Researcher: What surface does the binder cover?

Modeller: A patch of helices, strands and adjoining loops on a snake SH3 domain-binding glutamic acid-rich-like protein. Every structure and binding outcome here is computed, not measured.

Researcher: The target is: MVIKVFVATSSGSTAIKKKQQEVVGFLEANKIDFKEMDIACDEDNRKWMRENVPGEKKPQNGIPLPPQIFNEEQYCGDFDSFFCAKEENYIYSFLGLAPPPGSMV

The starting antibody Fv, numbered sequentially along each chain, is: VH: QVQLQQSGPELVRPGVSVKISCKGSGYKFKLYIMHWVKQSHAESLEWIGVIYTNNGKTNYNQKFKDKATMTVDISSSTAYLELARLTSEDSAIYYCARQIAPTSPFDYWGQGTLVTVSS VL: DIVMTQTPKFLLVSAGDKVTITCKASQSIRRRLTWYQQKPGQSPKLLIYYASKRHTGVPDRFTGSGYGTDFTFTISTVQAEDLAVYFCQQLAALPLTFGGGTKVEIK

Backbone model:
């Protein structure tokens, strides 16, 4: 199973860049396999993300804000959901992954 | 307007099987997760299991592993619950319920399907 | 399995009263607790998730709090349309489990 993190690599927003790095950095630190899916320069990734983020998680007008996190095609959440899962120690459940031995689910 | 429309009530004899349907409309069915819940009486809700609509993978409550079979048909936006070899203990209301993501709550529920197993 | 113990089982109250329902988990579920409302003849309806977050469209009089094993659901000023059975549900571990429900009736 491959985690996909949709990001805007050329975002002008410092807040978005920081959120994206917090997600990517966490996955790297925990040795969780993932792919970055750029939405800034890749129209197919941007279109796919817009079409596959659940409607309840989209802004009224426009594209969902990065980062957006998927396990293959299964939506996991946005930054706020990720932050809650990280702080409450259920990140593996959030990602739809089996936890490592001795980890909290 | 998200809607989960379940098939109508079932009155059956012991030993037969029934298959309940749950049609999702007003949303992209394959992007969401479906659960099934049994309500035996007003104060008894039991989780039967989960089916991931995009790939058909399931996870069952062990209590229902030999009773229930969950499937989906993406082309018709319909989830199914089959209950095998019914007994009076299977008489209940059965709900489908939608989940946005694996750690999310159940945000929409079907209207319920009453299954009555009579003598 | 995580056992959810919900109290009280029944409340008879007057309109305008404060309703308090508690849910106790047999082991820590942190904040992974949800509250549902089931009105007579209807299916359950999501009210509160992640222990304290109101679902879209849920009135302010409905609140939730708690962490770990002890959770509280409150209706600050109960109204006639709040006649229902209320359920908690834990989403921390499979199998997912519900509390036994609390029937709230209005005088």
């Amino acid at each position: 199973m491959v985690i996909k993190v949709f990001v805007a690599t050329s975002s002008g927003s410092t807040a978005i860049k920081k959120k994206q790095q917090e997600v990517v950095g966490f996955l790297e630190a925990n040795k969780i396999d993932f792919k970055e899916m750029d939405i800034a320069c890749d129209e197919d990734n941007r279109k796919w993300m817009r079409e596959n983020v659940p409607g309840e998680k989209k802004p009224q007008n426009g594209i969902p804000l990065p980062p957006q996190i998927f396990n293959e095609e299964q939506y996991c959440g946005d930054f706020d959901s990720f932050f809650c899962a990280k702080e409450e120690n259920y990140i593996y459940s959030f990602l739809g992954l089996a936890p490592p031995p001795g980890s909290m689910v | 307007q998200v809607q989960l429309q379940q098939s109508g009530p079932e009155l059956v004899r012991p030993g037969v099987s029934v298959k309940i349907s749950c049609k999702g409309s007003g949303y992209k069915f394959k992007l969401y997760i479906m659960h099934w819940v049994k309500q035996s009486h007003a104060e008894s809700l039991e989780w039967i299991g989960v089916i991931y609509t995009n790939n058909g993978k399931t996870n069952y409550n062990q209590k229902f592993k030999d009773k229930a079979t969950m499937t989906v048909d993406i082309s018709s936006s319909t989830a199914y619950l089959e209950l095998a070899r019914l007994t009076s203990e299977d008489s209940a209301i059965y709900y489908c319920a939608r989940q946005i993501a694996p750690t999310s709550p159940f945000d929409y529920w079907g209207q319920g399907t009453l299954v009555t197993v009579s003598s | 399995d995580i056992v959810m113990t919900q109290t009280p089982k029944f409340l008879l109250v007057s309109a305008g009263d404060k309703v308090t329902i508690t849910c106790k988990a047999s082991q820590s579920i942190r904040r992974r607790l949800t509250w549902y409302q089931q009105k007579p003849g209807q299916s359950p309806k999501l009210l509160i998730y992640y222990a304290s977050k109101r679902h879209t469209g849920v009135p302010d009089r409905f609140t939730g709090s708690g962490y770990g094993t002890d959770f509280t659901f409150t209706i600050s000023t109960v109204q006639a349309e709040d006649l229902a059975v209320y359920f908690c549900q834990q989403l921390a571990a499979l199998p997912l489990t519900f509390g036994g429900g609390t029937k709230v009736e209005i005088k």

The first candidate is heavy-chain Asp107Asn, at a CDR-H3 acid near the target's like-charged Glu56. Is it predicted to bind more or less avidly than the parent?

Modeller: Far less avidly, with no reliable pose. Removing a repulsion looks attractive, but Asp107 may help shape the loop.

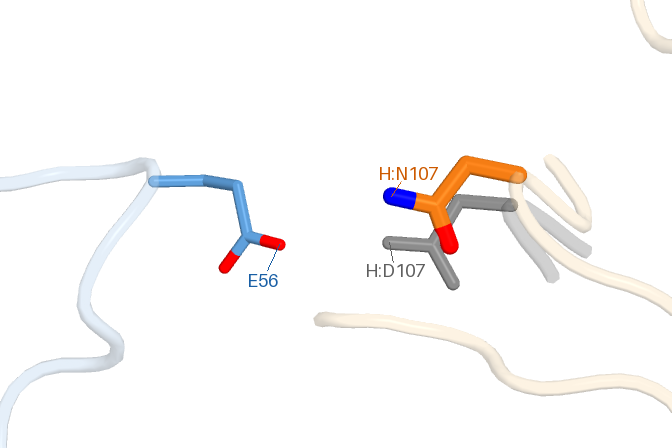
Heavy-chain Asp107Asn beside Glu56, with the old side chain gray, the new one orange and target residues blue. Dashes in these pictures mark polar contacts in a single prediction; the text follows the consensus of the predictions, so the two can differ.

Researcher: Light-chain Arg31, in CDR-L1, forms a salt bridge with the target's Glu88. Is Arg31Lys likely to strengthen binding?

Modeller: No, it is predicted to weaken it greatly, leaving the placement uncertain. Lysine keeps the charge, so arginine's reach and forked tip probably matter.

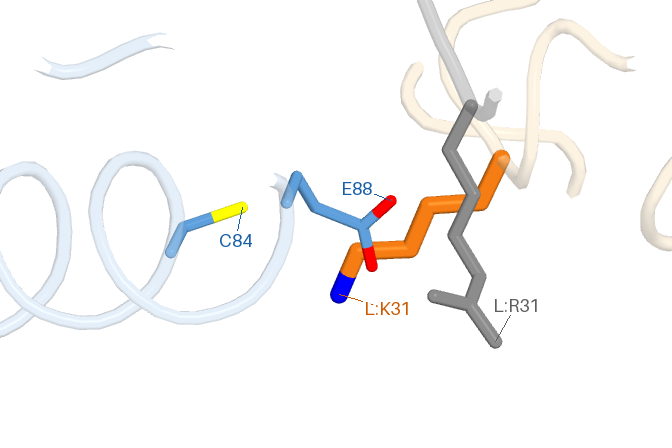
Light-chain Arg31Lys with the target's Cys84 and Glu88.

Researcher: Evaluate heavy-chain Leu31Ile + Tyr32Met, in CDR-H1. Leu31 rests on the target's Asn52, while Tyr32 lies against Pro54 and Glu56 and hydrogen-bonds to Glu56 and the Gly55 backbone.

Modeller: Predicted affinity drops sharply, and no convincing complex emerges. Methionine cannot reproduce tyrosine's hydrogen bonding, though either substitution could be responsible.

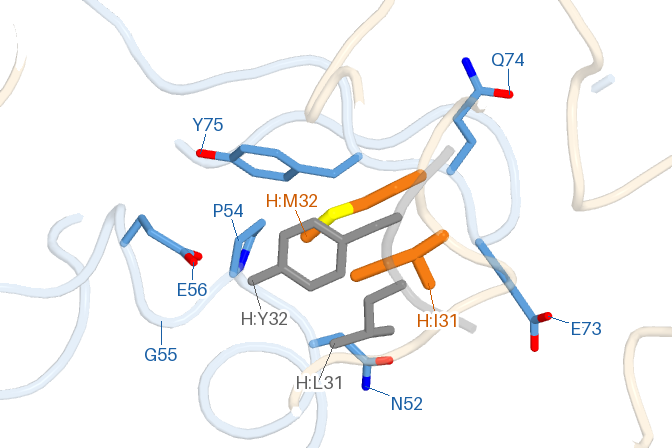
Heavy-chain Leu31Ile + Tyr32Met with target residues including Asn52, Pro54, Gly55 and Glu56.

Researcher: Is heavy-chain Tyr52Phe + Ala101Arg an upgrade or a downgrade? Tyr52, in CDR-H2, touches the target's Gln74; Ala101, in CDR-H3, touches Tyr75 and Cys76.

Modeller: A large predicted downgrade, without a trustworthy pose. Arginine may crowd the strand, but the lost hydroxyl could also count.

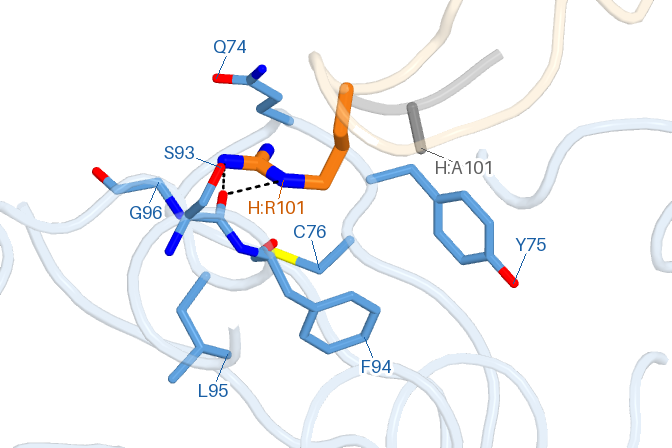
Heavy-chain Ala101Arg near the target's Gln74, Tyr75 and Cys76.

Researcher: Heavy-chain Thr103 sits against the target's Tyr90 and Ser93. Does Thr103Ile bind more or less avidly?

Modeller: Much less avidly in the prediction, which settles on no clear arrangement. This spot may need a small or polar side chain.

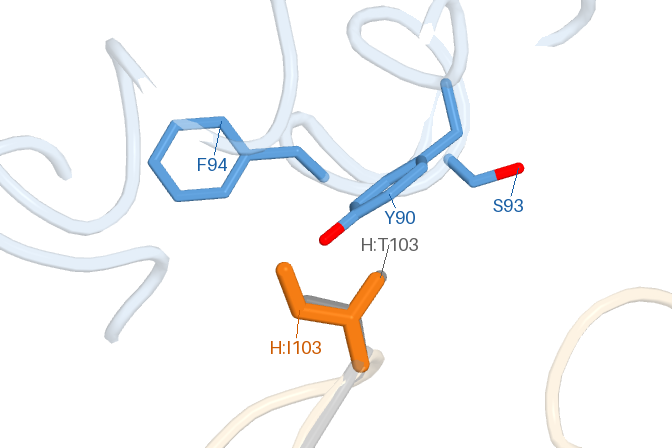
Heavy-chain Thr103Ile with the target's Tyr90, Ser93 and Phe94.

Researcher: Heavy-chain Pro102 contacts the target's Gln74. Is Pro102Tyr likely to strengthen binding?

Modeller: Yes, it is predicted to, and this becomes the parent. Tyrosine spans Asn71, Gln74, Cys76, Phe94, Leu95 and Gly96, apparently covering surface that proline cannot reach.

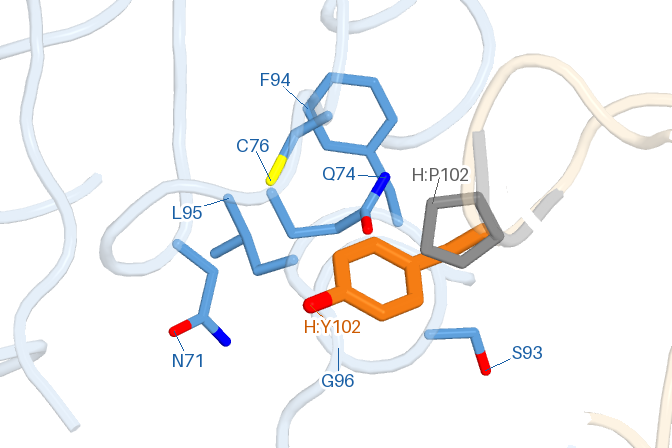
Heavy-chain Pro102Tyr among the target's Asn71, Gln74, Cys76, Phe94, Leu95 and Gly96.

Researcher: Evaluate heavy-chain Ala101Thr, where alanine meets the target's Tyr75 and Cys76.

Modeller: Computed affinity rises greatly, so it is carried forward. Threonine leans on Tyr75, and light-chain Arg32 gains a hydrogen bond to the target's Ser93, while some packing on Phe94 and Glu88 disappears. A small branched residue may seat the loop better, but the contacts hardly explain so large a gain.

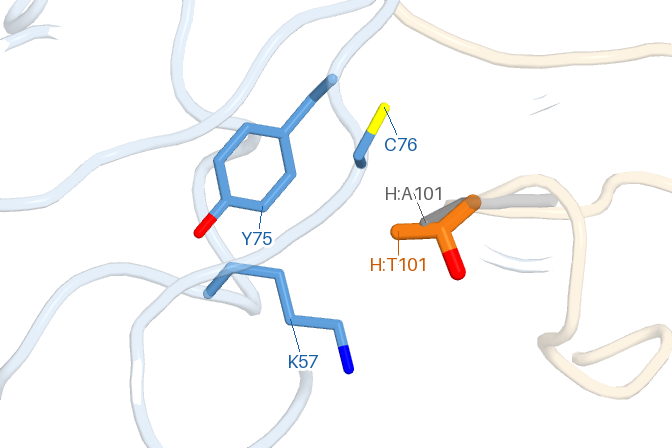
Heavy-chain Ala101Thr with the target's Lys57, Tyr75 and Cys76.

Researcher: Is heavy-chain Thr53Pro + light-chain Arg30Gly an upgrade or a downgrade? Thr53 has no lasting target contact; Arg30 touches Glu88 and Asn89 and hydrogen-bonds to the Glu88 backbone.

Modeller: A predicted upgrade, and the new parent. Neither new residue holds the target steadily, but the heavy-chain Leu31 backbone gains a hydrogen bond to the target's Gln74. The loops may settle differently, though neither substitution can be credited alone.

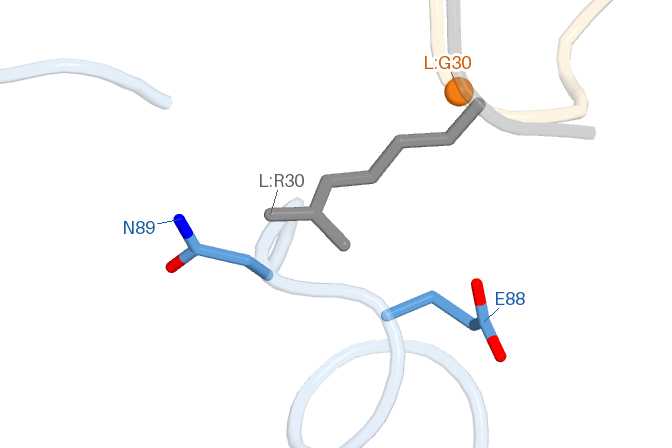
Light-chain Arg30Gly with the target's Glu88 and Asn89.

Researcher: Does heavy-chain Tyr102Pro + light-chain Ala92Gly bind more or less avidly? Tyr102 covers the target's patch around Cys76 and Leu95, while Ala92 grazes Ser93.

Modeller: Far less avidly, by prediction. Glycine still grazes Ser93, proline only brushes the target, and the Leu31 bond to Gln74 goes. A new salt bridge from heavy-chain Lys30 to the target's Glu73 does not compensate. Losing the ring is the likeliest cause, given the earlier single substitution.

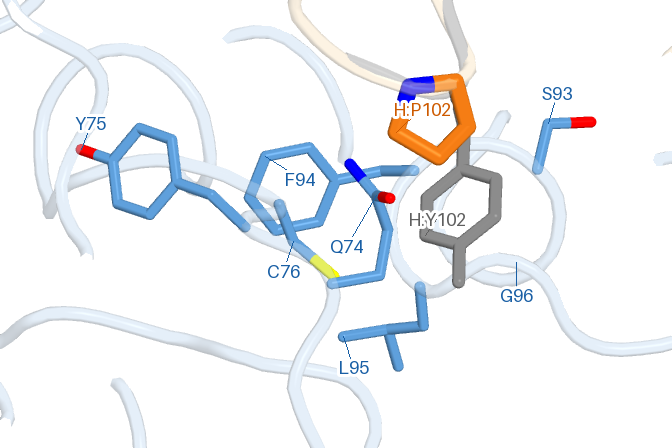
Heavy-chain Tyr102Pro near the target's Gln74, Tyr75, Ser93 and Phe94.

Researcher: Heavy-chain Arg98 forms a salt bridge with the target's Glu56. Is Arg98Asp likely to strengthen binding?

Modeller: No, much weaker binding is expected. Aspartate makes no stable contact, and heavy-chain Tyr32 loses its bond to the target's Gly55, although heavy-chain Tyr108 now hydrogen-bonds to Glu56. That glutamate seems to need a positive partner.

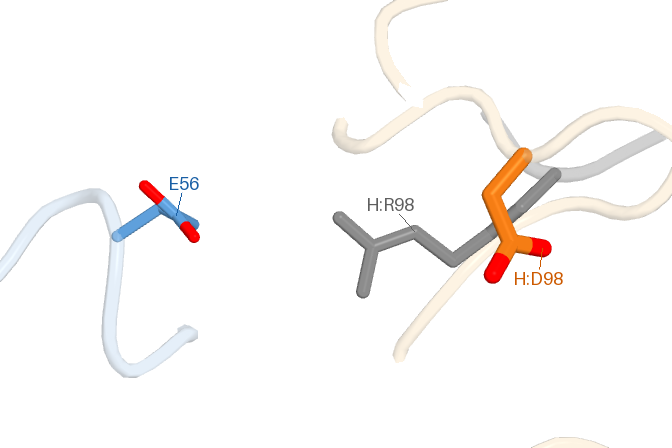
Heavy-chain Arg98Asp with the target's Glu56.

Researcher: Evaluate heavy-chain Tyr32Ile + Tyr102Asp. Tyr32 grips the target from Pro54 to Glu56, and Tyr102 lies across Gln74, Cys76 and Leu95.

Modeller: Predicted affinity falls steeply, with no dependable pose. Isoleucine lacks a hydroxyl and aspartate brings charge to a partly nonpolar patch; either could be costly.

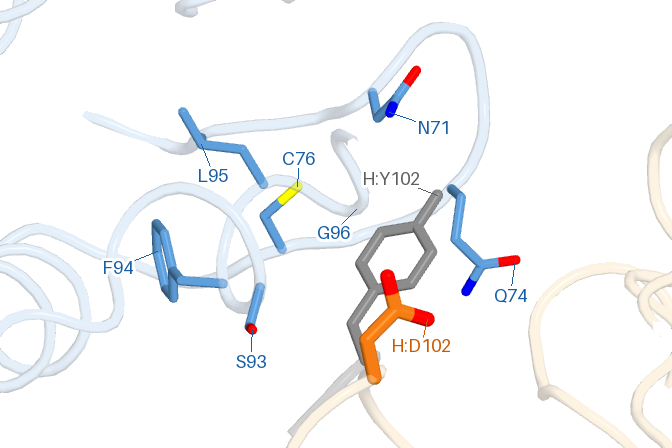
Heavy-chain Tyr102Asp laid onto the parent's pose, near the target's Gln74, Cys76 and Leu95.

Researcher: Is heavy-chain Lys28Gly + Tyr102Arg an upgrade or a downgrade? Lys28 hydrogen-bonds to the target's Glu51 backbone, near like-charged Lys58, and Tyr102 covers the Cys76 patch.

Modeller: A large downgrade in the model. Glycine loses contact, arginine packs only against Gly96, and other contacts with the target's Gln74 and Ser93 vanish. Arginine seems a poor stand-in for the ring, but the lost lysine may contribute.

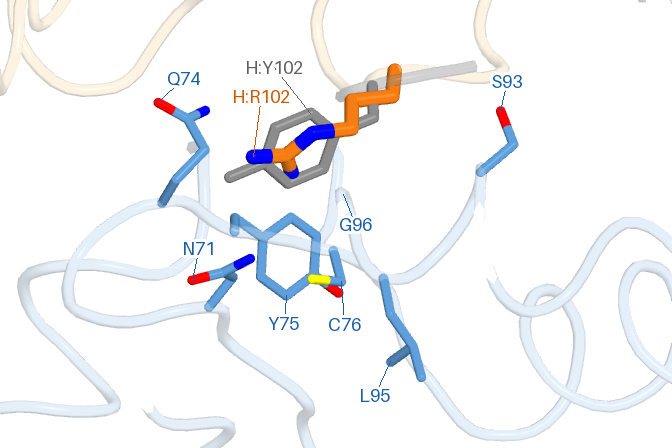
Heavy-chain Tyr102Arg with target residues including Gln74, Cys76, Leu95 and Gly96.

Researcher: Light-chain Tyr50, in CDR-L2, rests on the target's Cys84 and Tyr90. Does Tyr50Ser bind more or less avidly?

Modeller: About equally, by prediction, so the parent stays. Serine makes no lasting contact, while heavy-chain Lys30 pairs with the target's Glu73. Either this ring contributes little or the new bridge offsets its loss.

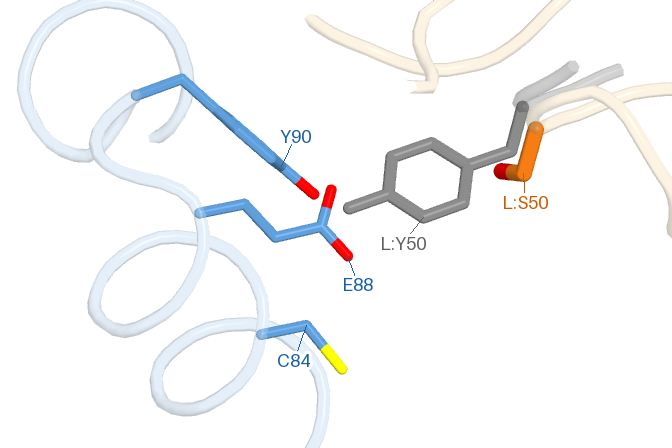
Light-chain Tyr50Ser with the target's Cys84, Glu88 and Tyr90.

Researcher: Is heavy-chain Tyr32His + Tyr102Phe likely to strengthen binding? Tyr32 hydrogen-bonds to the target's Gly55 and Glu56, and Tyr102 packs from Asn71 across to Gly96.

Modeller: No, it is predicted to weaken it, even with the Lys30 bridge to Glu73 appearing. Phenylalanine keeps tyrosine's contacts, whereas histidine retains only Pro54. That points toward position 32, without isolating it.

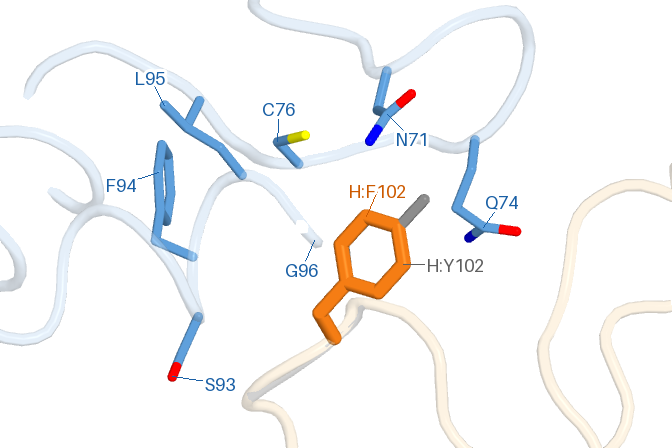
Heavy-chain Tyr102Phe among the target's Asn71, Gln74, Cys76, Leu95 and Gly96.

Researcher: Evaluate heavy-chain Thr101Asp. In this parent, threonine touches the target's Tyr75 and Cys76.

Modeller: Modelled affinity decreases greatly. Aspartate touches the same residues, but heavy-chain Leu31 loses its bond to the target's Gln74. Burying a charge against this strand is probably costly.

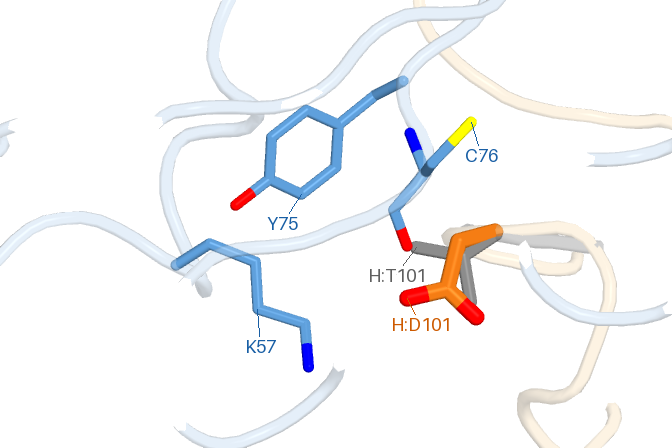
Heavy-chain Thr101Asp with the target's Lys57, Tyr75 and Cys76.

Researcher: Which design is best overall?

Modeller: The one carrying heavy-chain Thr53Pro + Ala101Thr + Pro102Tyr and light-chain Arg30Gly. It is predicted to bind far better than the start, with a confidently modelled interface.

Its sequence is: VH: QVQLQQSGPELVRPGVSVKISCKGSGYKFKLYIMHWVKQSHAESLEWIGVIYPNNGKTNYNQKFKDKATMTVDISSSTAYLELARLTSEDSAIYYCARQITYTSPFDYWGQGTLVTVSS VL: DIVMTQTPKFLLVSAGDKVTITCKASQSIGRRLTWYQQKPGQSPKLLIYYASKRHTGVPDRFTGSGYGTDFTFTISTVQAEDLAVYFCQQLAALPLTFGGGTKVEIK

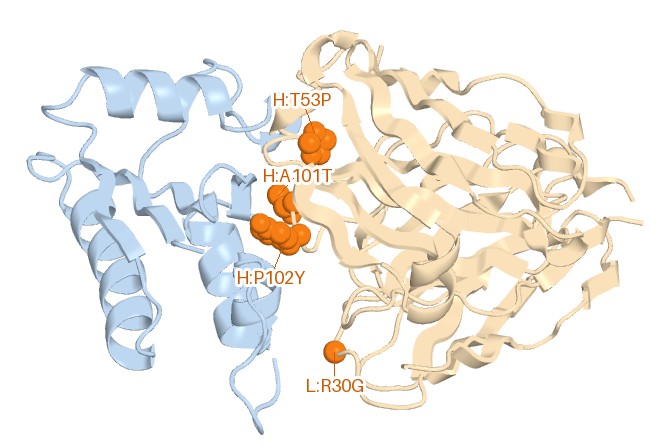
The final complex, with the target pale blue, the binder pale orange and the changed side chains as orange spheres.

Researcher: What does this target want from a binder?

Modeller: In CDR-H3, the predictions favor an aromatic ring at 102 over the target's Gln74, Cys76 and Leu95, flanked by small, uncharged threonines at 101 and 103. They favor arginine at heavy-chain 98 for the target's Glu56 and at light-chain 31 for Glu88. Heavy-chain Tyr32 also looks worth keeping for its hydrogen bonds, though it only changes alongside other substitutions. Light-chain Arg30 and Tyr50 appear more dispensable.

The predictions argue against charge at heavy-chain 101 or 102, isoleucine at 103, lysine at light-chain 31, and neutralizing heavy-chain Asp107 just because it sits near another acid.